The target is riboflavin kinase from Methanobacteriales.

Target sequence (residues named without a prefix): MRLNGEVTTGLGKAAFFLSQDFYVENFIANCGFKPFPGTLNVIVDDKYLKEINEVKDNCENIIEPDEGFGAVKYIKAVLNDEINGAIVFPAKTQHTENYLEFIAEAKLRDELNLEDGDTVTIEF

Starting antibody Fv (heavy chain H: and light chain L:, each numbered sequentially): VH: QITLKESGPTLVKPTQTLTLTCTFSGFSADSDDELLSWIRQPPGKALEWLASIQDEYVKNNNPSLKSRLTVTKDTSKNQVVLTMTNMDPVDTATYYCARIDLENPDSRAFDIWGQGTLVTVSS VL: DIQMTQSPSSLSTSVGDRVTITCRASQDVDEFLAWYQQKPGKAPKLLIYAADKLQSGVASRFSGSGSGTDFTFTISSLQPEDVATYFCQQGLSFTFTFGQGTKLEIK

Backbone model:
């Protein structure tokens, strides 16, 4: 699937979540990178929501809950045809359905010189 | 207005277990937007982070002290509790409760502090 | 673990002077560097977060800059009430380390 979206300001909770050893070790093992402790947050057009929800519902990539940790679904993805990373779907989220969280080894705002409102492309 | 207040013993003997309580107000005890932390400062020395807790399932301890520290959150009492085992005179310090605002993705800094409580470890 | 080294350890200067304090991290901490003011017998007060962002309610004479490993804290015009100890702190992965502090005095 390929979609366009706009960079937006996120929440600090994702950064704390990604700093936990349990999730870091699982992303290294399953995705091959140590995530930067922060997400690139992307708002997508409502036209993508049906497909996103189908992908999320059928997703078999799950970091299972363990002592003190919630489950997380993830999908390996490519940002701007250049950066390998993943889309994450935490079990507890307060974001609207059109809001995606993308993780990678690098801090993507700096690596790609992104600001709020900039358009990005995600392929997964 | 968010407030944090530390309470507990001011004198502890070597080898004893220290239990400190941080009582908080001004936000819901069920909020996941508040990262509450324990930080200590020995007299005349640098601050040392001890532990942080968002909820009973999401918490982090300073690796150098990990085996000695337990942090818990009691939402019914609006309290975070630090337990530190095997106290030694080098653990004499002012112990602070402090907060990071997890709504701010850039913060990772302690914007609200309690007044602190001095704990002396002495025979 | 990430070591934070401040310079200078103490500083004595005059009201109205520009004050500069530096902090070096042993590893890249990106922008996640904070500055605190602490007066004797008081808790630290957050001044700057994310290297250069002024905390709400903090006077505009305080500023910060830098990224990666080298960071600078500045008081543009020293006031009498600024006599305190100043600390940097990194928080990149929510494992926090603090500098040893810089004691600031007025001549």
């Amino acid at each position: 699937m390929r979609l366009n979206g706009e960079v937006t300001t996120g929440l600090g909770k994702a950064a704390f979540f990604l700093s936990q050893d349990f999730y870091v070790e699982n992303f290294i093992a399953n995705c091959g990178f140590k995530p930067f402790p922060g997400t690139l947050n992307v708002i997508v057009d409502d036209k993508y929501l049906k497909e996103i929800n189908e992908v999320k519902d059928n997703c078999e990539n799950i970091i299972e809950p363990d002592e003190g940790f919630g489950a997380v679904k993830y999908i390996k993805a490519v940002l701007n045809d250049e950066i390998n990373g993943a889309i994450v779907f935490p079990a507890k989220t307060q974001h609207t359905e059109n809001y995606l969280e993308f993780i990678a080894e690098a801090k993507l705002r700096d690596e790609l010189n992104l600001e709020d409102g900039d358009t990005v492309t995600i392929e997964f | 207005q968010i407030t944090l207040k530390e309470s507990g013993p001011t004198l502890v003997k070597p080898t004893q277990t220290l239990t400190l309580t941080c009582t908080f107000s001004g936000f819901s005890a069920d909020s996941d937007d508040e990262l509450l932390s324990w930080i200590r400062q020995p007299p005349g020395k640098a601050l040392e982070w001890l532990a942080s807790i968002q909820d009973e399932y999401v918490k982090n301890n300073n690796p150098s002290l990990k085996s000695r520290l337990t942090v818990t959150k009691d939402t019914s009492k609006n309290q975070v509790v630090l337990t530190m085992t095997n106290m030694d005179p080098v653990d004499t310090a002012t112990y602070y409760c402090a907060r990071i605002d997890l709504e701010n993705p850039d913060s990772r800094a302690f914007d609200i502090w309690g007044q602190g409580t001095l704990v002396t470890v002495s025979s | 673990d990430i070591q934070m080294t401040q310079s200078p350890s103490s500083l004595s200067t005059s009201v109205g002077d520009r004050v500069t304090i530096t902090c070096r991290a042993s590893q890249d901490v990106d922008e996640f560097l904070a500055w605190y003011q602490q007066k004797p017998g008081k808790a630290p007060k957050l001044l700057i977060y994310a290297a250069d962002k002024l905390q709400s309610g903090v006077a505009s004479r305080f500023s910060g800059s830098g990224s990666g490993t080298d960071f600078t804290f500045t008081i543009s015009s020293l006031q009498p009430e600024d006599v305190a100890t100043y600390f940097c702190q990194q928080g990149l992965s929510f494992t926090f380390t603090f500098g040893q502090g810089t004691k600031l005095e007025i001549k």

All structures and outcomes here are computed predictions, plausible but untested by experiment.

## Variant 1

What does the swap L:D30G do in CDR-L1?

Prediction: Binding is expected to weaken, so the start remains the running best. L:Asp30 rests against Lys107 and forms a salt bridge with it, while glycine keeps no stable contact. The cost could come from the lost packing, the lost charge or both.

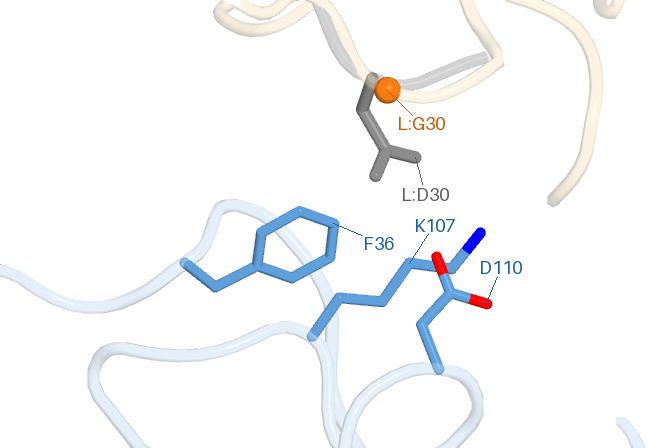
L:D30G near Phe36, Lys107 and Asp110, with the old side chain gray, the new one orange and target residues blue. Each close-up shows one of several predicted models, with close polar atoms joined by dashes; the discussion ignores those that don't recur across predictions.

## Variant 2

How do H:L102F and L:S93K fare together?

Prediction: Computed affinity is about the same, and neither swap is kept. H:Phe102 retains leucine's contacts with Gly12 but not those with Lys13 and Phe16. L:Lys93 moves a backbone hydrogen bond from Ser19 to Gln20 and pairs with Asp21. The whole binder shifts, and its gains and losses may cancel.

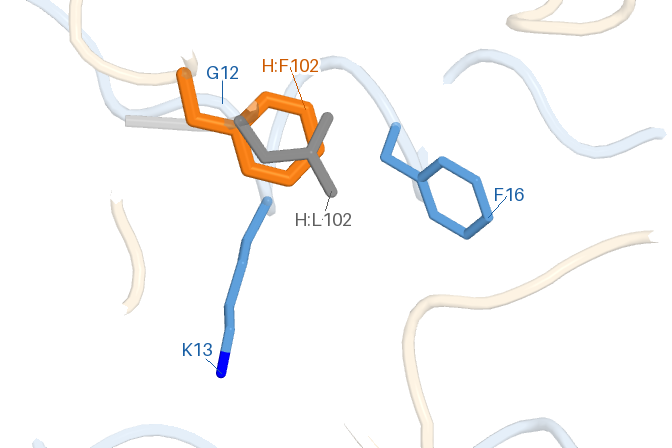
H:L102F beside the target's Gly12, Lys13 and Phe16.

## Variant 3

What happens with H:R108M in CDR-H3?

Prediction: Modelled binding is far weaker, and the swap is dropped. H:Arg108 donates a hydrogen bond to the backbone of Pro37, which methionine's side chain cannot do. That bond may anchor the loop, but the variant cannot be placed reliably on the target, so its contacts are unknown.

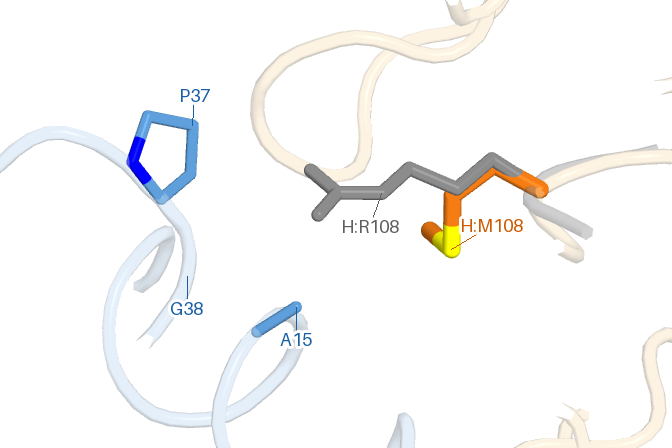
H:R108M laid onto the earlier design's pose, near the target's Ala15, Pro37 and Gly38.

## Variant 4

What comes of adding two acids, H:Y57D and H:N104D?

Prediction: Expected affinity hardly moves, and the running best stands. H:Tyr57 lies against Gly68, whereas aspartate only grazes Gly68 and Phe69. At H:104, either residue just brushes Gly12. Neither original side chain seems to contribute much.

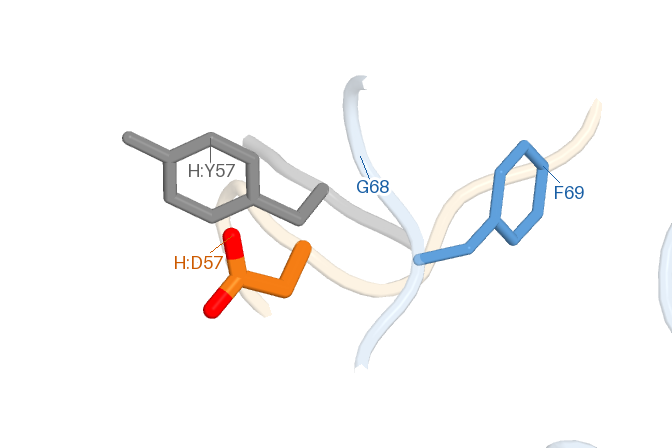
H:Y57D beside the target's Gly68 and Phe69.

## Variant 5

What is the effect of H:D33E with H:Q54L?

Prediction: Computed affinity increases, making this the running best. H:Leu54 reaches both Phe16 and Phe17, where glutamine meets only Phe16, and H:Val58 also gains Phe17. Meanwhile, H:Glu33 loses aspartate's salt bridge to Lys13. A nonpolar side chain plausibly suits the two aromatic rings, though the swaps are not tested separately here.

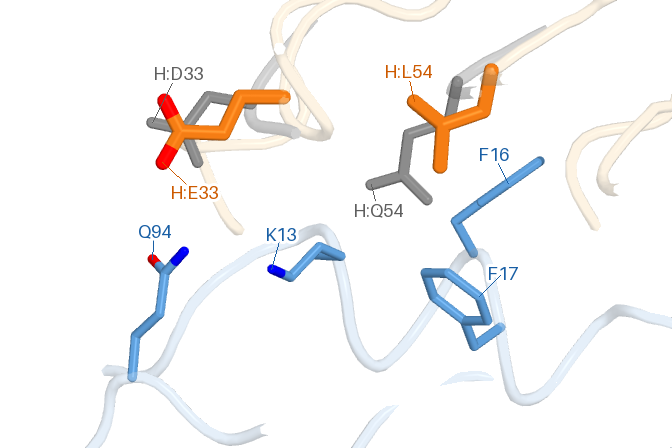
H:Q54L and H:D33E with the target's Lys13, Phe16 and Phe17.

## Variant 6

What does H:Y57D do alone?

Prediction: Modelled binding is essentially unchanged, and tyrosine stays. In the running best, H:Tyr57 covers Glu67 and Gly68, while aspartate reaches only Gly68. The ring's extra contact appears to be worth little.

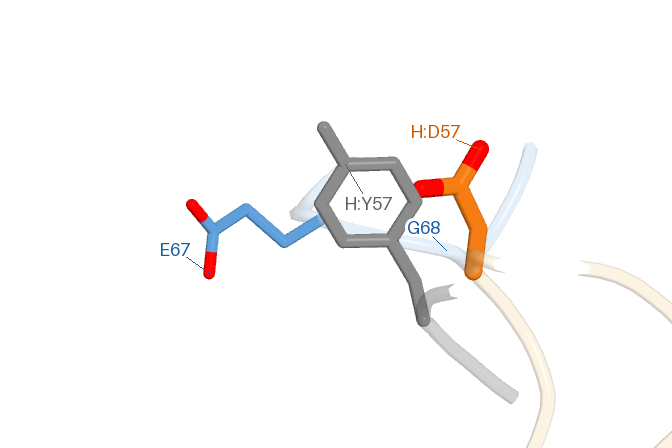
H:Y57D next to the target's Glu67 and Gly68.

## Variant 7

How does H:Y57E combined with L:F32Y compare?

Prediction: The calculation has no clear preference, so neither swap carries forward. H:Glu57 keeps Gly68 but gives up Glu67. L:Phe32 only skims Phe36, whereas tyrosine settles against it and hydrogen-bonds to Lys107. Added contacts do not always mean tighter predicted binding.

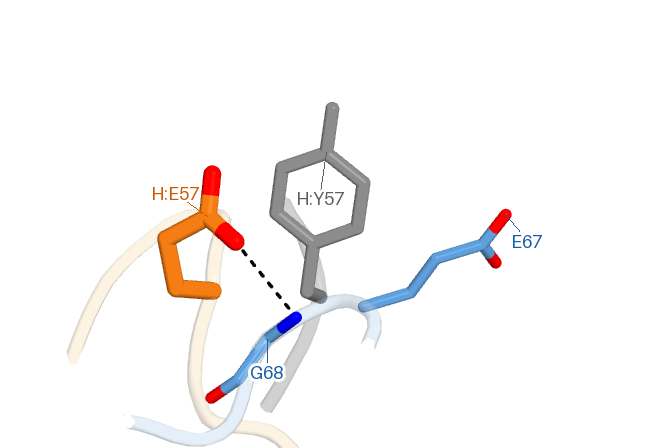
H:Y57E next to the target's Glu67 and Gly68.

## Variant 8

What if CDR-H3 takes both H:L102F and H:N104G?

Prediction: This variant is expected to bind more tightly and becomes the running best. H:Phe102 lacks leucine's backbone hydrogen bonds to Gly12 and Lys13 but lies across both residues and Phe16. H:Gly104 loses a faint touch on Gly12. Elsewhere, H:Glu33 pairs with Lys13 and H:Asp106 meets Gly12.

Glycine's flexibility may help the loop seat the larger ring. H:L102F brings no net gain in variant 2, so its surroundings probably matter.

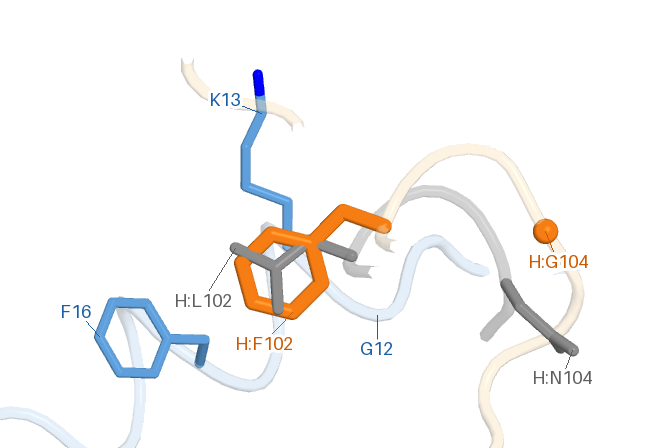
H:L102F and H:N104G with the target's Gly12, Lys13 and Phe16.

## Variant 9

Where do H:V58M and H:D106S lead?

Prediction: The pair is expected to hurt and is set aside. H:Met58 keeps valine's contacts with Phe17 and Phe69 but trades Phe16 and Gly68 for Gln20, and H:Ser106 lets go of Gly12. L:Leu92 also loses Pro37, and L:Ser93 its bond to Ser19. Either swap might disturb the fit across both chains.

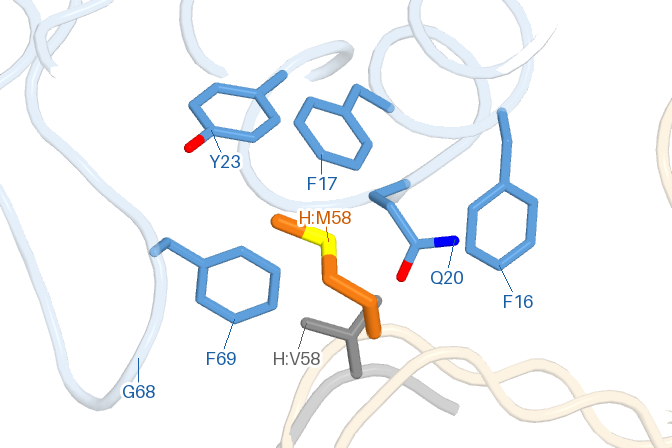
H:V58M among the target's Phe16, Phe17, Gln20, Gly68 and Phe69.

## Variant 10

What follows from H:D32A plus H:F102M?

Prediction: Computed affinity decreases sharply, and both swaps are dropped. H:Asp32 lies against Lys13 in a salt bridge, while alanine is uncharged and scarcely reaches it. H:Met102 touches the same residues as phenylalanine, but H:Val58 loses Gly68 and Phe69. The missing salt bridge is a likely cause, although methionine may share the blame.

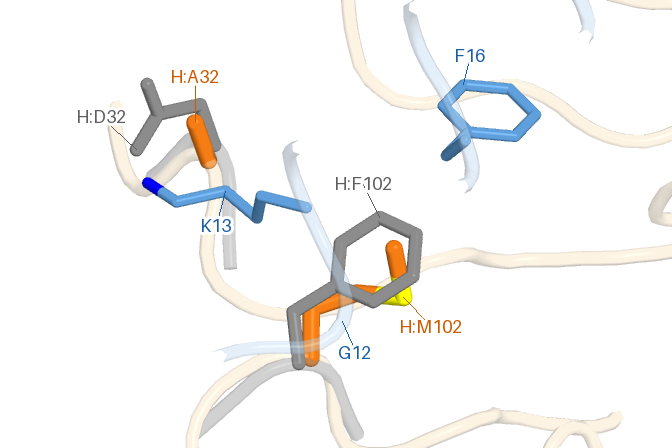
H:F102M and H:D32A with the target's Gly12, Lys13 and Phe16.

## Variant 11

How does the design respond to H:V58T and H:F102L?

Prediction: It is modelled to bind more weakly, so the running best holds. The more polar H:Thr58 keeps Phe16 and Phe17 but exchanges Gly68 and Phe69 for Gln20. H:Leu102 restores the backbone hydrogen bonds to Gly12 and Lys13, while H:Glu33 loses its salt bridge. The restored bonds apparently do not cover the losses.

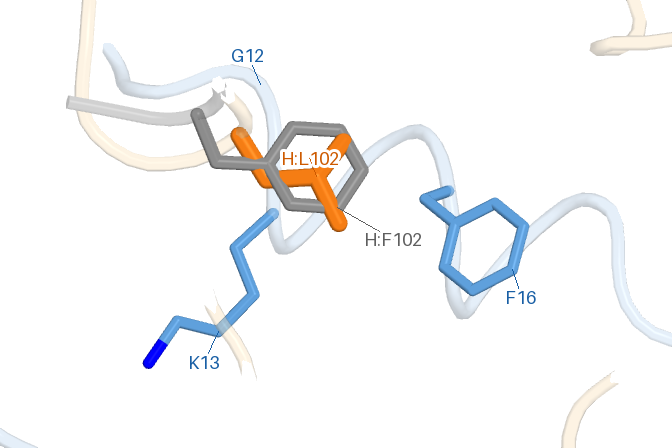
H:F102L beside the target's Gly12, Lys13 and Phe16.

## Variant 12

What about the neighboring swaps L:D30W and L:E31D?

Prediction: Expected binding stays about level, and neither is retained. L:Trp30 gives up the salt bridge to Lys107 but packs against Phe36, Lys107 and Asp110. L:Asp31 keeps glutamate's bridge to Lys107 yet sits near Asp110, so charge repulsion may simply move along the loop. L:Phe32 and H:Val58 gain contacts, while L:Ser93 loses its bond to Ser19.

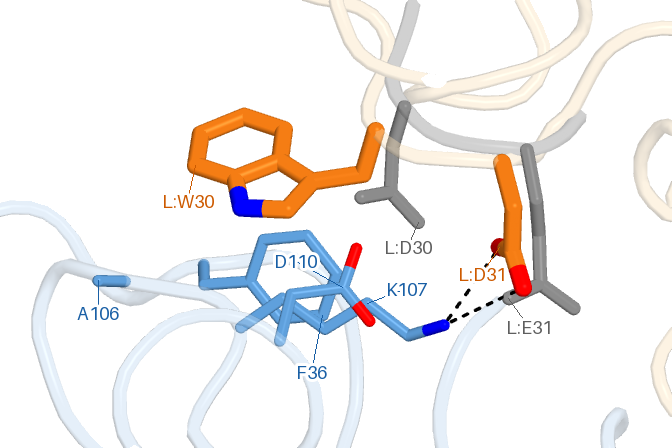
L:D30W and L:E31D near the target's Phe36, Lys107 and Asp110.

## Variant 13

What does shortening an acid with H:E33D do?

Prediction: Computed affinity is little changed, and glutamate remains. Both acids form a salt bridge with Lys13, suggesting that the flexible lysine accommodates either length.

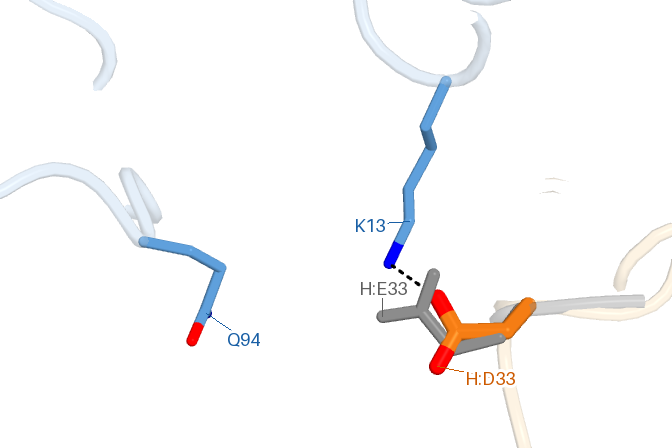
H:E33D with the target's Lys13 and Gln94.

## Variant 14

How does H:D106H fare?

Prediction: The calculation strongly disfavors it, and aspartate stays. H:Asp106 sits against Gly12, whereas histidine finds no lasting partner. Other contacts rearrange: H:Leu54 loses Phe17, H:Tyr57 loses Glu67 and H:Val58 loses Gly68, while new ones form at Lys13 and Phe16. Aspartate may support the loop's shape, but its own small contact does not explain so large an effect.

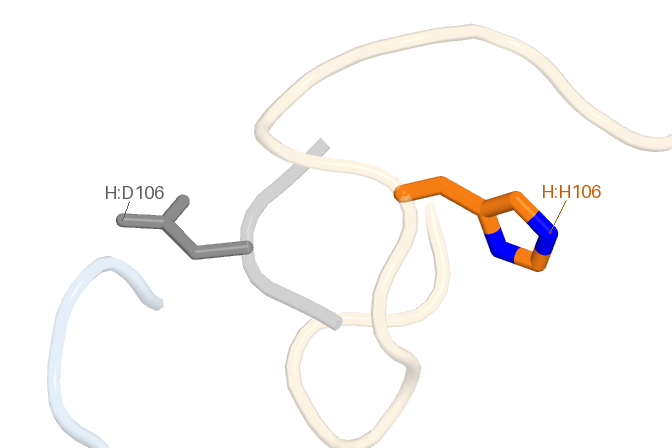
H:D106H with the old binder laid onto the new pose, and no target residue close enough to draw.

## Variant 15

What results from pairing H:F102L with L:L92Y?

Prediction: Modelled binding is weaker, and the pair is discarded. Both new residues keep their predecessors' packing partners, Phe36 and Pro37 in the case of L:Tyr92. H:Leu102 adds a backbone bond to Lys13 and L:Phe32 gains Phe36, but H:Glu33 loses its salt bridge. Variant 11 shows the same loss, which points to H:Leu102 without isolating it.

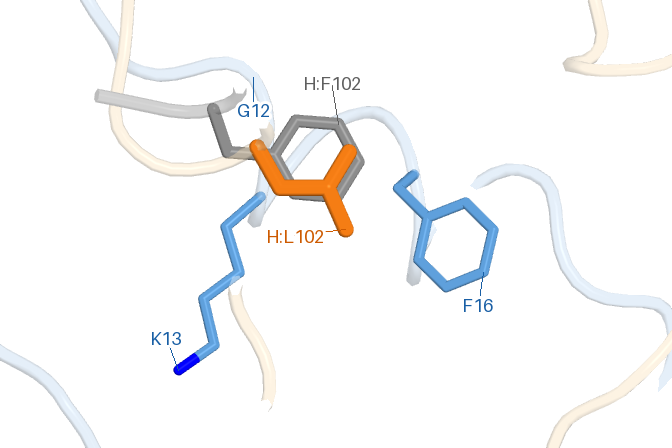
H:F102L with the target's Gly12, Lys13 and Phe16.

## Variant 16

What does L:D30Y do in CDR-L1?

Prediction: Binding is expected to be stronger, and the swap joins the running best. L:Tyr30 keeps aspartate's packing against Phe36 and Lys107, shedding both the salt bridge and a negative charge near Asp110. L:Phe32 gains Lys107, although L:Glu31 now lies near Asp110. Taken with the glycine and tryptophan variants, this suggests that well-fitted packing matters more than charge at L:30.

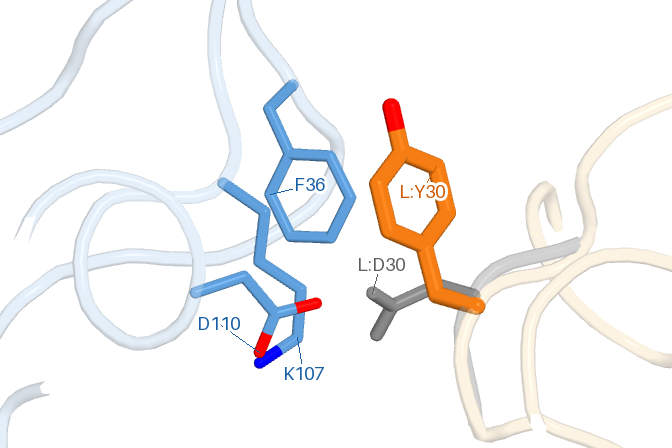
L:D30Y near the target's Phe36, Lys107 and Asp110.

## The overall best

Variant 16 ranks highest. It carries H:D33E, H:Q54L, H:L102F, H:N104G and L:D30Y, has a confidently modelled interface, and is predicted to bind far more tightly than the start.

Final sequence: VH: QITLKESGPTLVKPTQTLTLTCTFSGFSADSDEELLSWIRQPPGKALEWLASILDEYVKNNNPSLKSRLTVTKDTSKNQVVLTMTNMDPVDTATYYCARIDFEGPDSRAFDIWGQGTLVTVSS VL: DIQMTQSPSSLSTSVGDRVTITCRASQDVYEFLAWYQQKPGKAPKLLIYAADKLQSGVASRFSGSGSGTDFTFTISSLQPEDVATYFCQQGLSFTFTFGQGTKLEIK

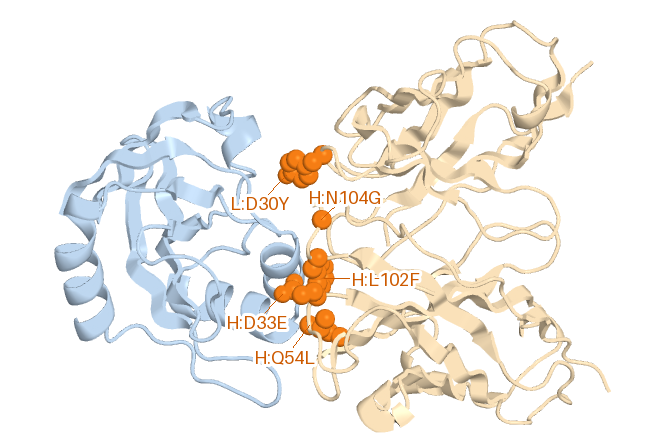
The final complex, with the target pale blue, the binder pale orange and side chains that differ from the start as orange spheres.

## What does this target want from a binder?

The predictions favor nonpolar side chains over Phe16 and Phe17, as supplied by H:Leu54 and H:Val58, and acids beside Lys13, with aspartate at H:32 and either acid at H:33. In CDR-H3, they favor H:Phe102 together with H:Gly104, aspartate at H:106 beside Gly12, and arginine at H:108 bonding to the Pro37 backbone. Against Phe36 and Lys107, they favor tyrosine at L:30, while L:Glu31 supplies the salt bridge. H:57 tolerates tyrosine or an acid.

The single swaps that the predictions warn against are H:R108M, H:D106H and, less severely, L:D30G. Alanine at H:32, methionine or threonine at H:58, and leucine or methionine in place of H:Phe102 also look unfavorable, though that evidence comes only from paired swaps.